Reshaping a minibinder against single-stranded DNA-binding protein

The binder covers a stretch of beta strands and neighbouring loops on single-stranded DNA-binding protein, where an exposed phenylalanine and small hydrophobic side chains are flanked by charged residues. It is an 87-residue helical minibinder that meets this surface mainly with its second and third helices. The structures and outcomes here are all computed, with no affinity measurements behind them.

Target: MAGETVITIIGNLTADPELRTTRDGGAVANFSIAATPRVYDRQSQQWVDGDVLFLRCTAWRDLAEHCANSLAKGMRVIAQGRLQQRSYQAQDGSQRTVIELQVDEIGPSLRYATAQVRKMQSGGYQGGNANGGFGGNGDQQPQQAWQQSQAPADDPWSTPAEESEF

Starting binder: SEAEELRRYLEELRRYLRQAREIRRFYRERGLDTEYVDMAIEYIEYYAENPDLPPEERREKLAFMRKVMERLERKKAEVEAEEEAEQ

Predicted complex (target, then binder):
């Protein structure tokens, strides 16, 4: 609630997440969600379908790797994150405005599917004097959680010009 | 029947795909941004190649694609009107 615009979007991935390594060694994943938002119509007092959209999404670090390993083209997901607007000049010289979602949480939608979840284990636990006897309980939280934004020097949504015919 | 419904579903997807590709050509010929129509084409292509969905999900996808196509046609018509006014 720190003044950021947080939204929840439900829709389908248009392609497999693209996983890249940042210059600092972190991970970033890019994907788009195709969705039809529900909007409240005050005249009918009903929720109705709004206009359709394709929303660019970015996930960072461990979440990026989890997305790349868990999600695929066509999968229906529920994502929540912080909406950001970015402006840039396109190659044709025109000014473009892009809306992107910085993903904080994401999961498969179970409306049309079932899922099997693998919990991350504490095998990466590095407390030398901590009990190695956490056996069977891998719920230790990572020390460097998501609140630390490490935006890479590169725009995470940018693709190499040779992969894009834009 | 289910077979007939699946056949009609695939016919609609192929029709949308053909139309979207025509609109993409229209934009490319004019140097216009194709990002939206490119994503629409990938979306439609996926479901044309993966049609084994529950009937409710197929209806949802068709409804989404119909709205996408309406937007694409509207934008194309706006470009055409602007070109006609410049003559």

Each candidate adds substitutions to the parent, the best design so far, and is compared with it. Substitutions always refer to the binder.

1. Q: Binder E35 and E60 form salt bridges with target R56 and R76, and Y36 rests on target F54. What does E35Y+Y36N+E60A do?

A: Predicted affinity falls sharply, and the model finds no reliable pose. Losing the acidic partners of the arginines along with an aromatic contact is a plausible cause, though their shares cannot be separated.

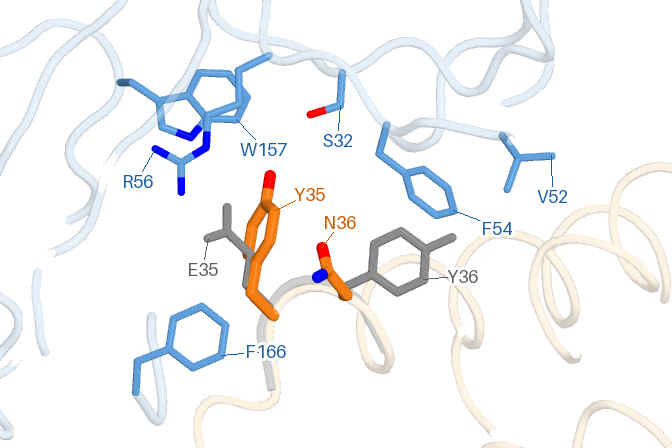
E35Y and Y36N, laid onto the parent's pose near target F54 and R56, with old side chains gray, new ones orange and target residues blue. These views use one predicted model apiece and draw its polar contacts as dashes; only those that persist from model to model count as bonds in the text.

2. Q: Binder K61 hydrogen-bonds to target N12 near the like charge of R76, while F64 lies against target A34, A35, V52 and F54. How does K61R+F64W fare?

A: It ranks worse, and its placement is uncertain. Arginine keeps the positive charge, and tryptophan may be too bulky for this patch.

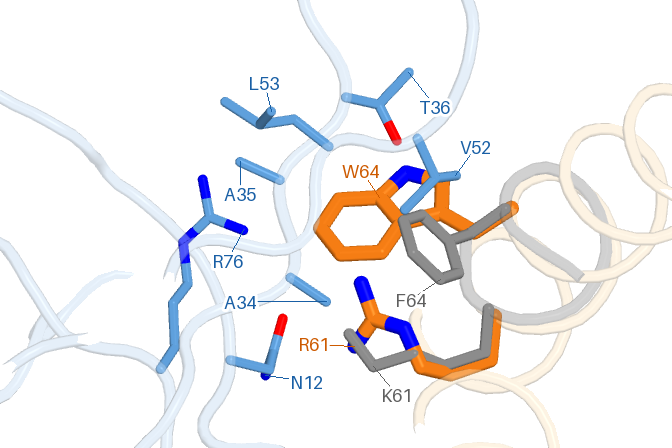
K61R and F64W with target N12, A34, V52 and R76.

3. Q: M39 touches target F54, E57 touches target Y112, and F64 covers the hydrophobic patch. What follows from M39Q+E57K+F64M?

A: Predicted affinity is about the same, although the binder shifts. Q39 hydrogen-bonds to target S32 and meets F54 and R56, while K57 loses steady contact and M64 only grazes the target. Other contacts rearrange, including loss of the bridge from E60 to target R76, so gains may offset losses.

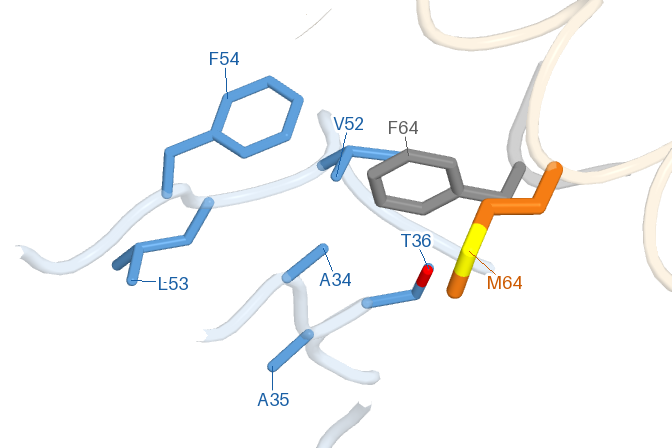
F64M with target A34, T36, V52 and F54.

4. Q: What about E42M+F64V, which replaces a glutamate brushing target T14, A15 and K73, together with the ring on the hydrophobic patch?

A: The candidate is predicted to bind more weakly, with no dependable pose. Valine may be too short to cover the patch, and methionine gives up a negative charge near target K73.

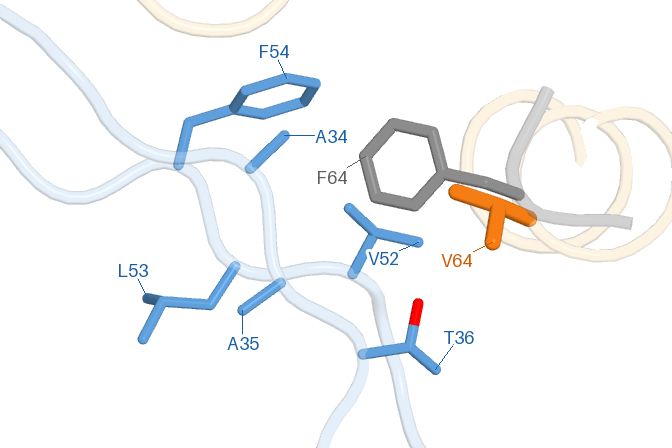
F64V with target A34, A35, V52 and F54.

5. Q: E35 pairs with target R56, while Y36 and Y43 lie on target F54 and A34. Where does E35Y+Y36I+Y43V rank?

A: Far worse, and the model cannot place it with confidence. Both candidates that lose E35 and the ring at 36 do badly, suggesting that this end of helix 2 matters without showing which residue matters more.

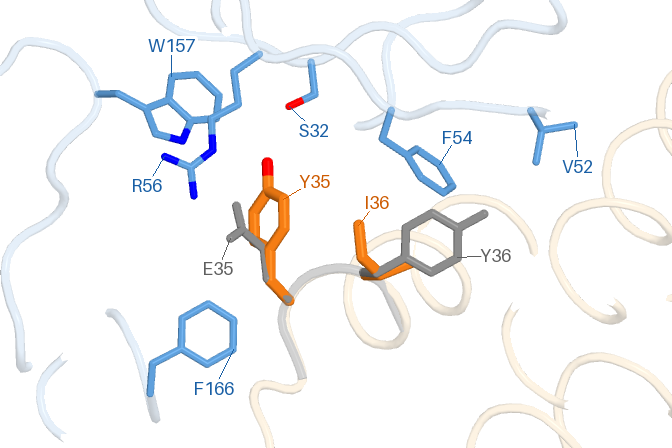
E35Y and Y36I, laid onto the parent's pose near target V52, F54 and R56.

6. Q: D38 has no stable target contact, and E56 leans on target Y112. What is the effect of D38L+E56V?

A: The modelled interaction gets weaker and the pose becomes uncertain. Valine may not reach the tyrosine, and both substitutions remove negative charge from a binder facing several basic residues.

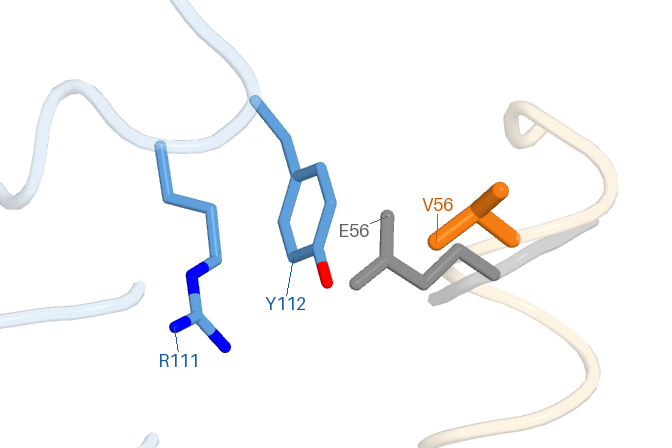
E56V beside target R111 and Y112.

7. Q: E42 skims target T14, A15 and K73, and E57 sits against target Y112. How does E42L+E57Y compare?

A: Predicted affinity is much lower, with no trustworthy pose. A hydrophobic residue may again be a poor match near target K73, although the larger side chain at 57 could also be responsible.

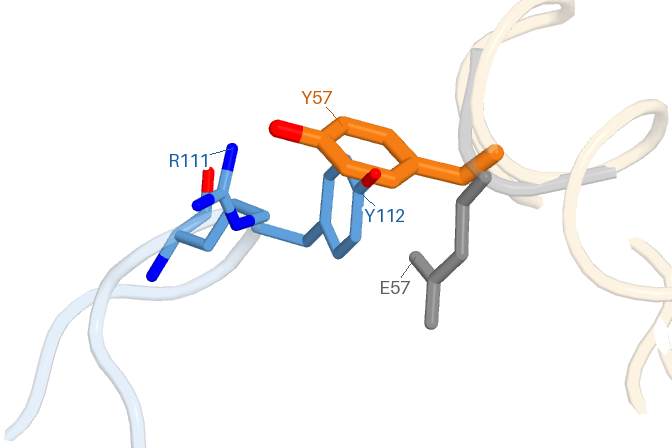
E57Y, laid onto the parent's pose beside target R111 and Y112.

8. Q: E57Q+K67E changes the charge of residues touching target Y112 and V52, respectively. What happens?

A: Predicted affinity barely moves. Both new residues keep those contacts, perhaps because they depend on side-chain length more than charge. Binder Y47 loses its hydrogen bond to the backbone of target G74, and E60 its bridge to R76, without an evident net cost.

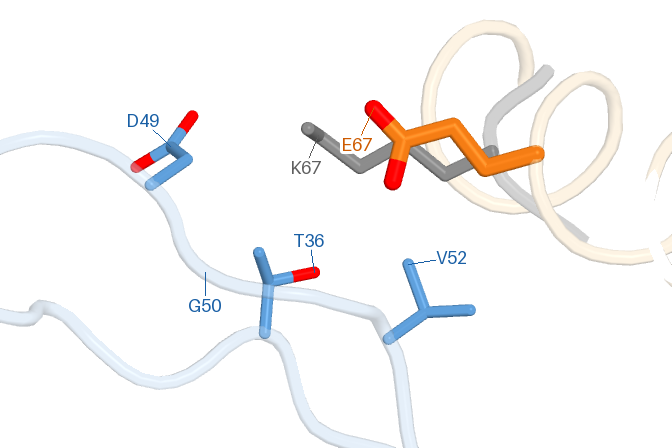
K67E with target D49 and V52.

9. Q: E42 lies at the edge of target K73, and E56 contacts target Y112. What comes of E42Y+E56D?

A: This candidate ranks far worse and has no convincing pose. Tyrosine removes the charge at 42, while aspartate keeps it at 56 but shortens the reach. Either could be costly.

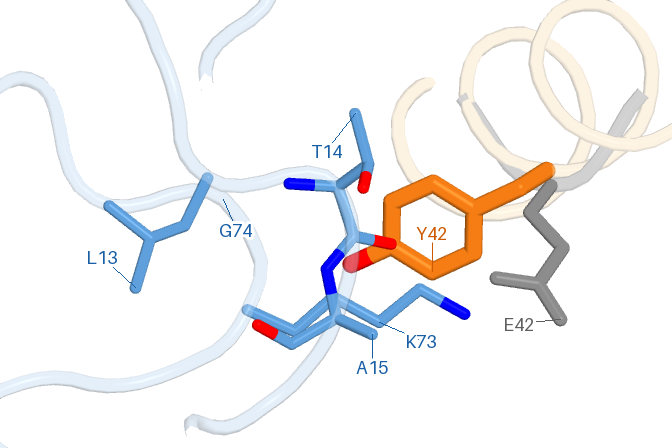
E42Y, laid onto the parent's pose near target T14, A15 and K73.

10. Q: And A40D+E56D, where the original alanine touches target F54 and the glutamate touches target Y112?

A: The modelled interaction gets much weaker, leaving the pose unresolved. Burying a carboxylate against phenylalanine is probably unfavorable. E56D is also shared with the previous candidate, so A40D cannot take all the blame.

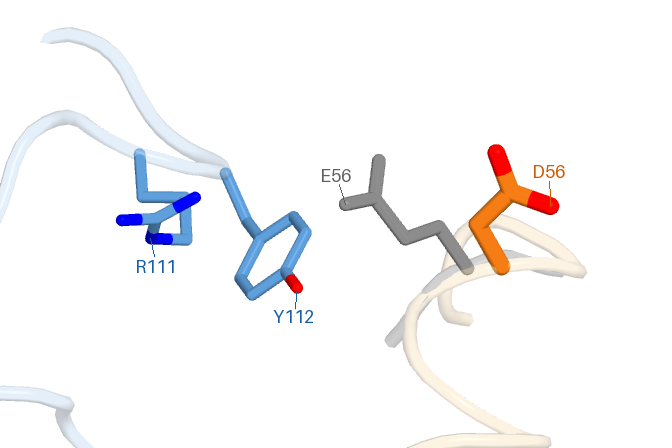
E56D, laid onto the parent's pose beside target R111 and Y112.

11. Q: K61 hydrogen-bonds to target N12 close to R76, and R71 makes only glancing contact with target V52. What does K61I+R71K bring?

A: It is predicted to bind more tightly and becomes the parent. I61 has no steady target contact, while K71 hydrogen-bonds to the backbone of target V52. The gain may come from that bond, from relieving repulsion with R76, or from both.

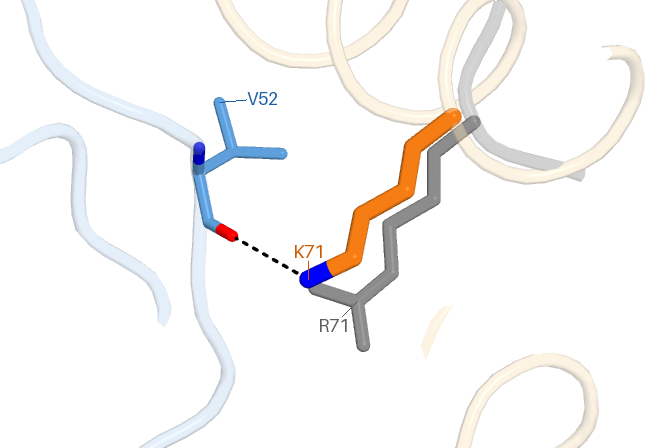
R71K beside target V52.

12. Q: R25 makes no lasting target contact, and in this parent Y46 rests on target K73 and G74. How does R25A+Y46F rank?

A: About level, so the parent stays. A25 also makes no steady contact, F46 keeps the tyrosine's packing, and binder E60 now touches target Y112. The ring at 46 appears to be enough without its hydroxyl.

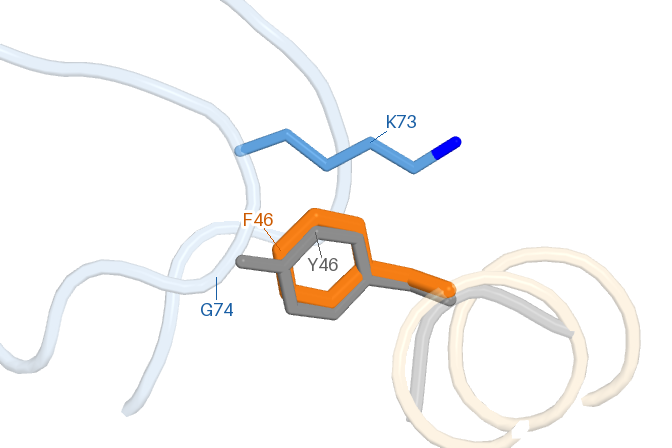
Y46F with target K73 and G74.

13. Q: E42 now grazes target T14 and A15, Y43 lies on target A34, and A48 has no regular target contact. What results from E42D+Y43F+A48I?

A: Predicted affinity rises, and these substitutions are carried forward. D42 forms a salt bridge with target K73, F43 keeps the A34 contact, and I48 remains without a steady partner. The bridge is an appealing explanation, consistent with the poor showing of uncharged residues at 42, but no candidate isolates it.

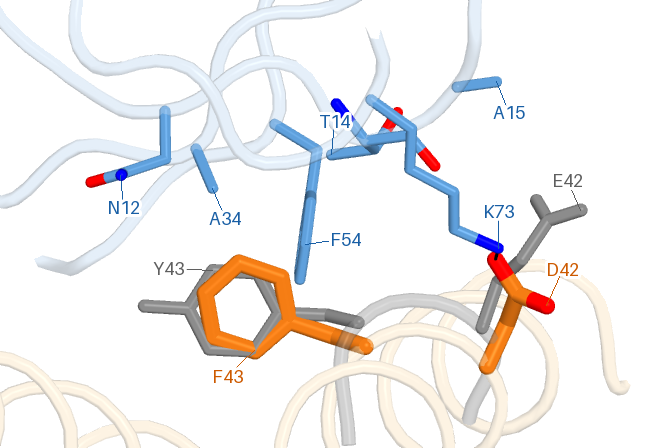
E42D and Y43F with target T14, A34 and K73.

14. Q: Y36 lies against target F54, whereas E84 makes no steady target contact. What does Y36F+E84A change?

A: The candidate ranks better and takes over as parent. F36 still meets target F54, and A84 gains no partner. A less polar ring may suit this spot, but the contacts do not explain the gain.

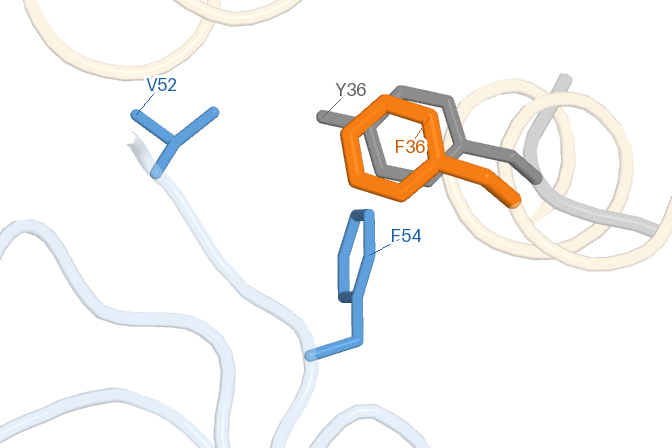
Y36F with target V52 and F54.

15. Q: Y46 now hydrogen-bonds to the backbone of target K73 and covers K73 and G74, while E57 touches target Y112. How does Y46S+E57D do?

A: Predicted affinity falls steeply. S46 makes hydrogen bonds with target T14 and K73 but no longer covers G74. D57 and E56 both lose target Y112, and the bridge from D42 to target K73 disappears. The new bonds apparently cannot make up for these losses.

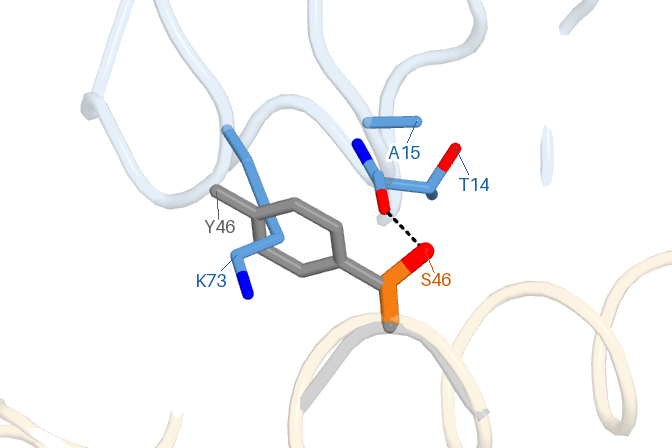
Y46S near target T14, A15 and K73, with the parent laid onto the new pose.

16. Q: F43 rests on target A34, and F64 spans target A34, A35, V52 and F54. What is the outcome of F43M+F64I?

A: It is predicted to bind much more weakly. M43 keeps target A34 and adds T14, but I64 leaves the patch and only brushes target N12 and T36. Binder D42 and Y46 also lose their polar bonds to target K73. The flat rings may seat the helices better than these aliphatic replacements.

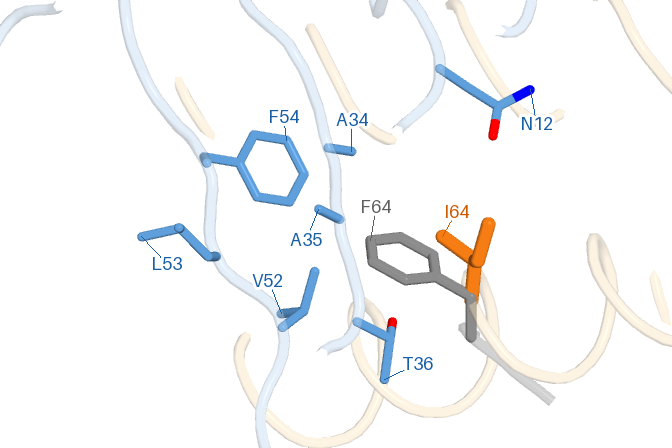
F64I with target N12, A34, T36, V52 and F54.

17. Q: Y46 lies over target K73 and G74 and hydrogen-bonds to the K73 backbone, while loop residue D52 has no stable target contact. What does Y46F+D52N do?

A: Predicted affinity is essentially unchanged, and the parent is kept. F46 preserves the packing without the hydrogen bond, and N52 finds no steady partner. Again, the ring seems to matter more than the hydroxyl.

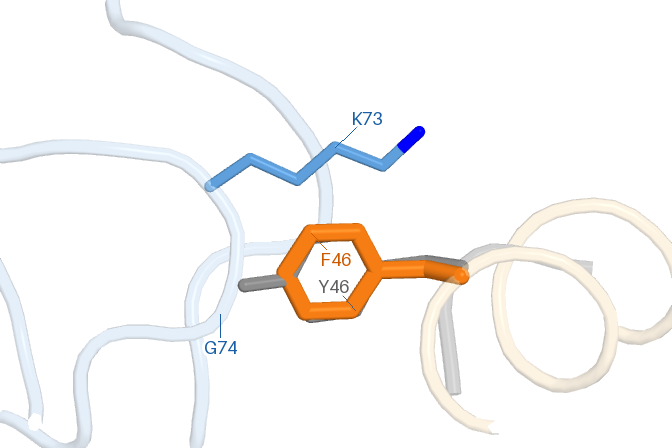
Y46F next to target K73 and G74.

The best design overall is candidate 14, which carries Y36F+E42D+Y43F+A48I+K61I+R71K+E84A. It ranks far better than the starting binder, and its interface is predicted with confidence.

Final binder: SEAEELRRYLEELRRYLRQAREIRRFYRERGLDTEFVDMAIDFIEYYIENPDLPPEERREILAFMRKVMEKLERKKAEVEAEEAAEQ

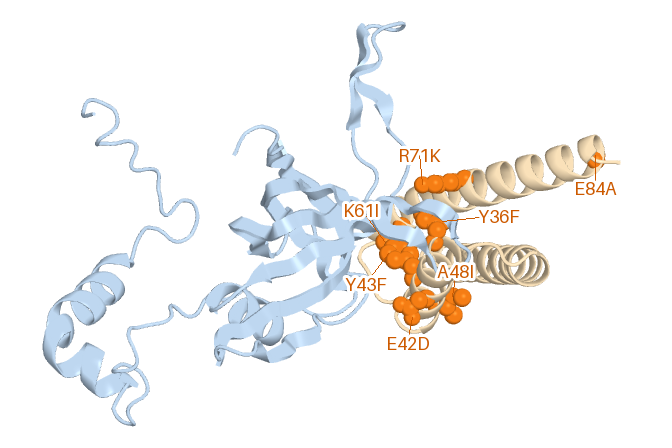
The whole final complex, with the target pale blue, the binder pale orange and side chains that differ from the start as orange spheres.

So what does this target want? The predictions favor an aromatic center: binder F36, F43 and F64, helped by M39 and V68, over target A34, A35, V52 and F54. Position 46 takes either tyrosine or phenylalanine against target K73 and G74, and Y47 hydrogen-bonds to target N12 and the G74 backbone.

Around that center, the favored design sets acids against the target's basic residues: D33 with R96, E35 with R56, D42 with K73 and E60 with R76, though the last bridge appears dispensable. It also keeps glutamates at 56 and 57 against target Y112, an uncharged residue at 61, K71 at the backbone of target V52, and R74 paired with target D51.

The predictions argue against large uncharged residues at 42, charge at 40, shorter side chains at 56 or 57, and loss of the rings at 36, 43 or 46. At 64, valine, isoleucine and tryptophan all appear in lower-ranked candidates, while methionine breaks even in a shifted pose. Because every candidate combines substitutions, these single-position preferences remain inferences.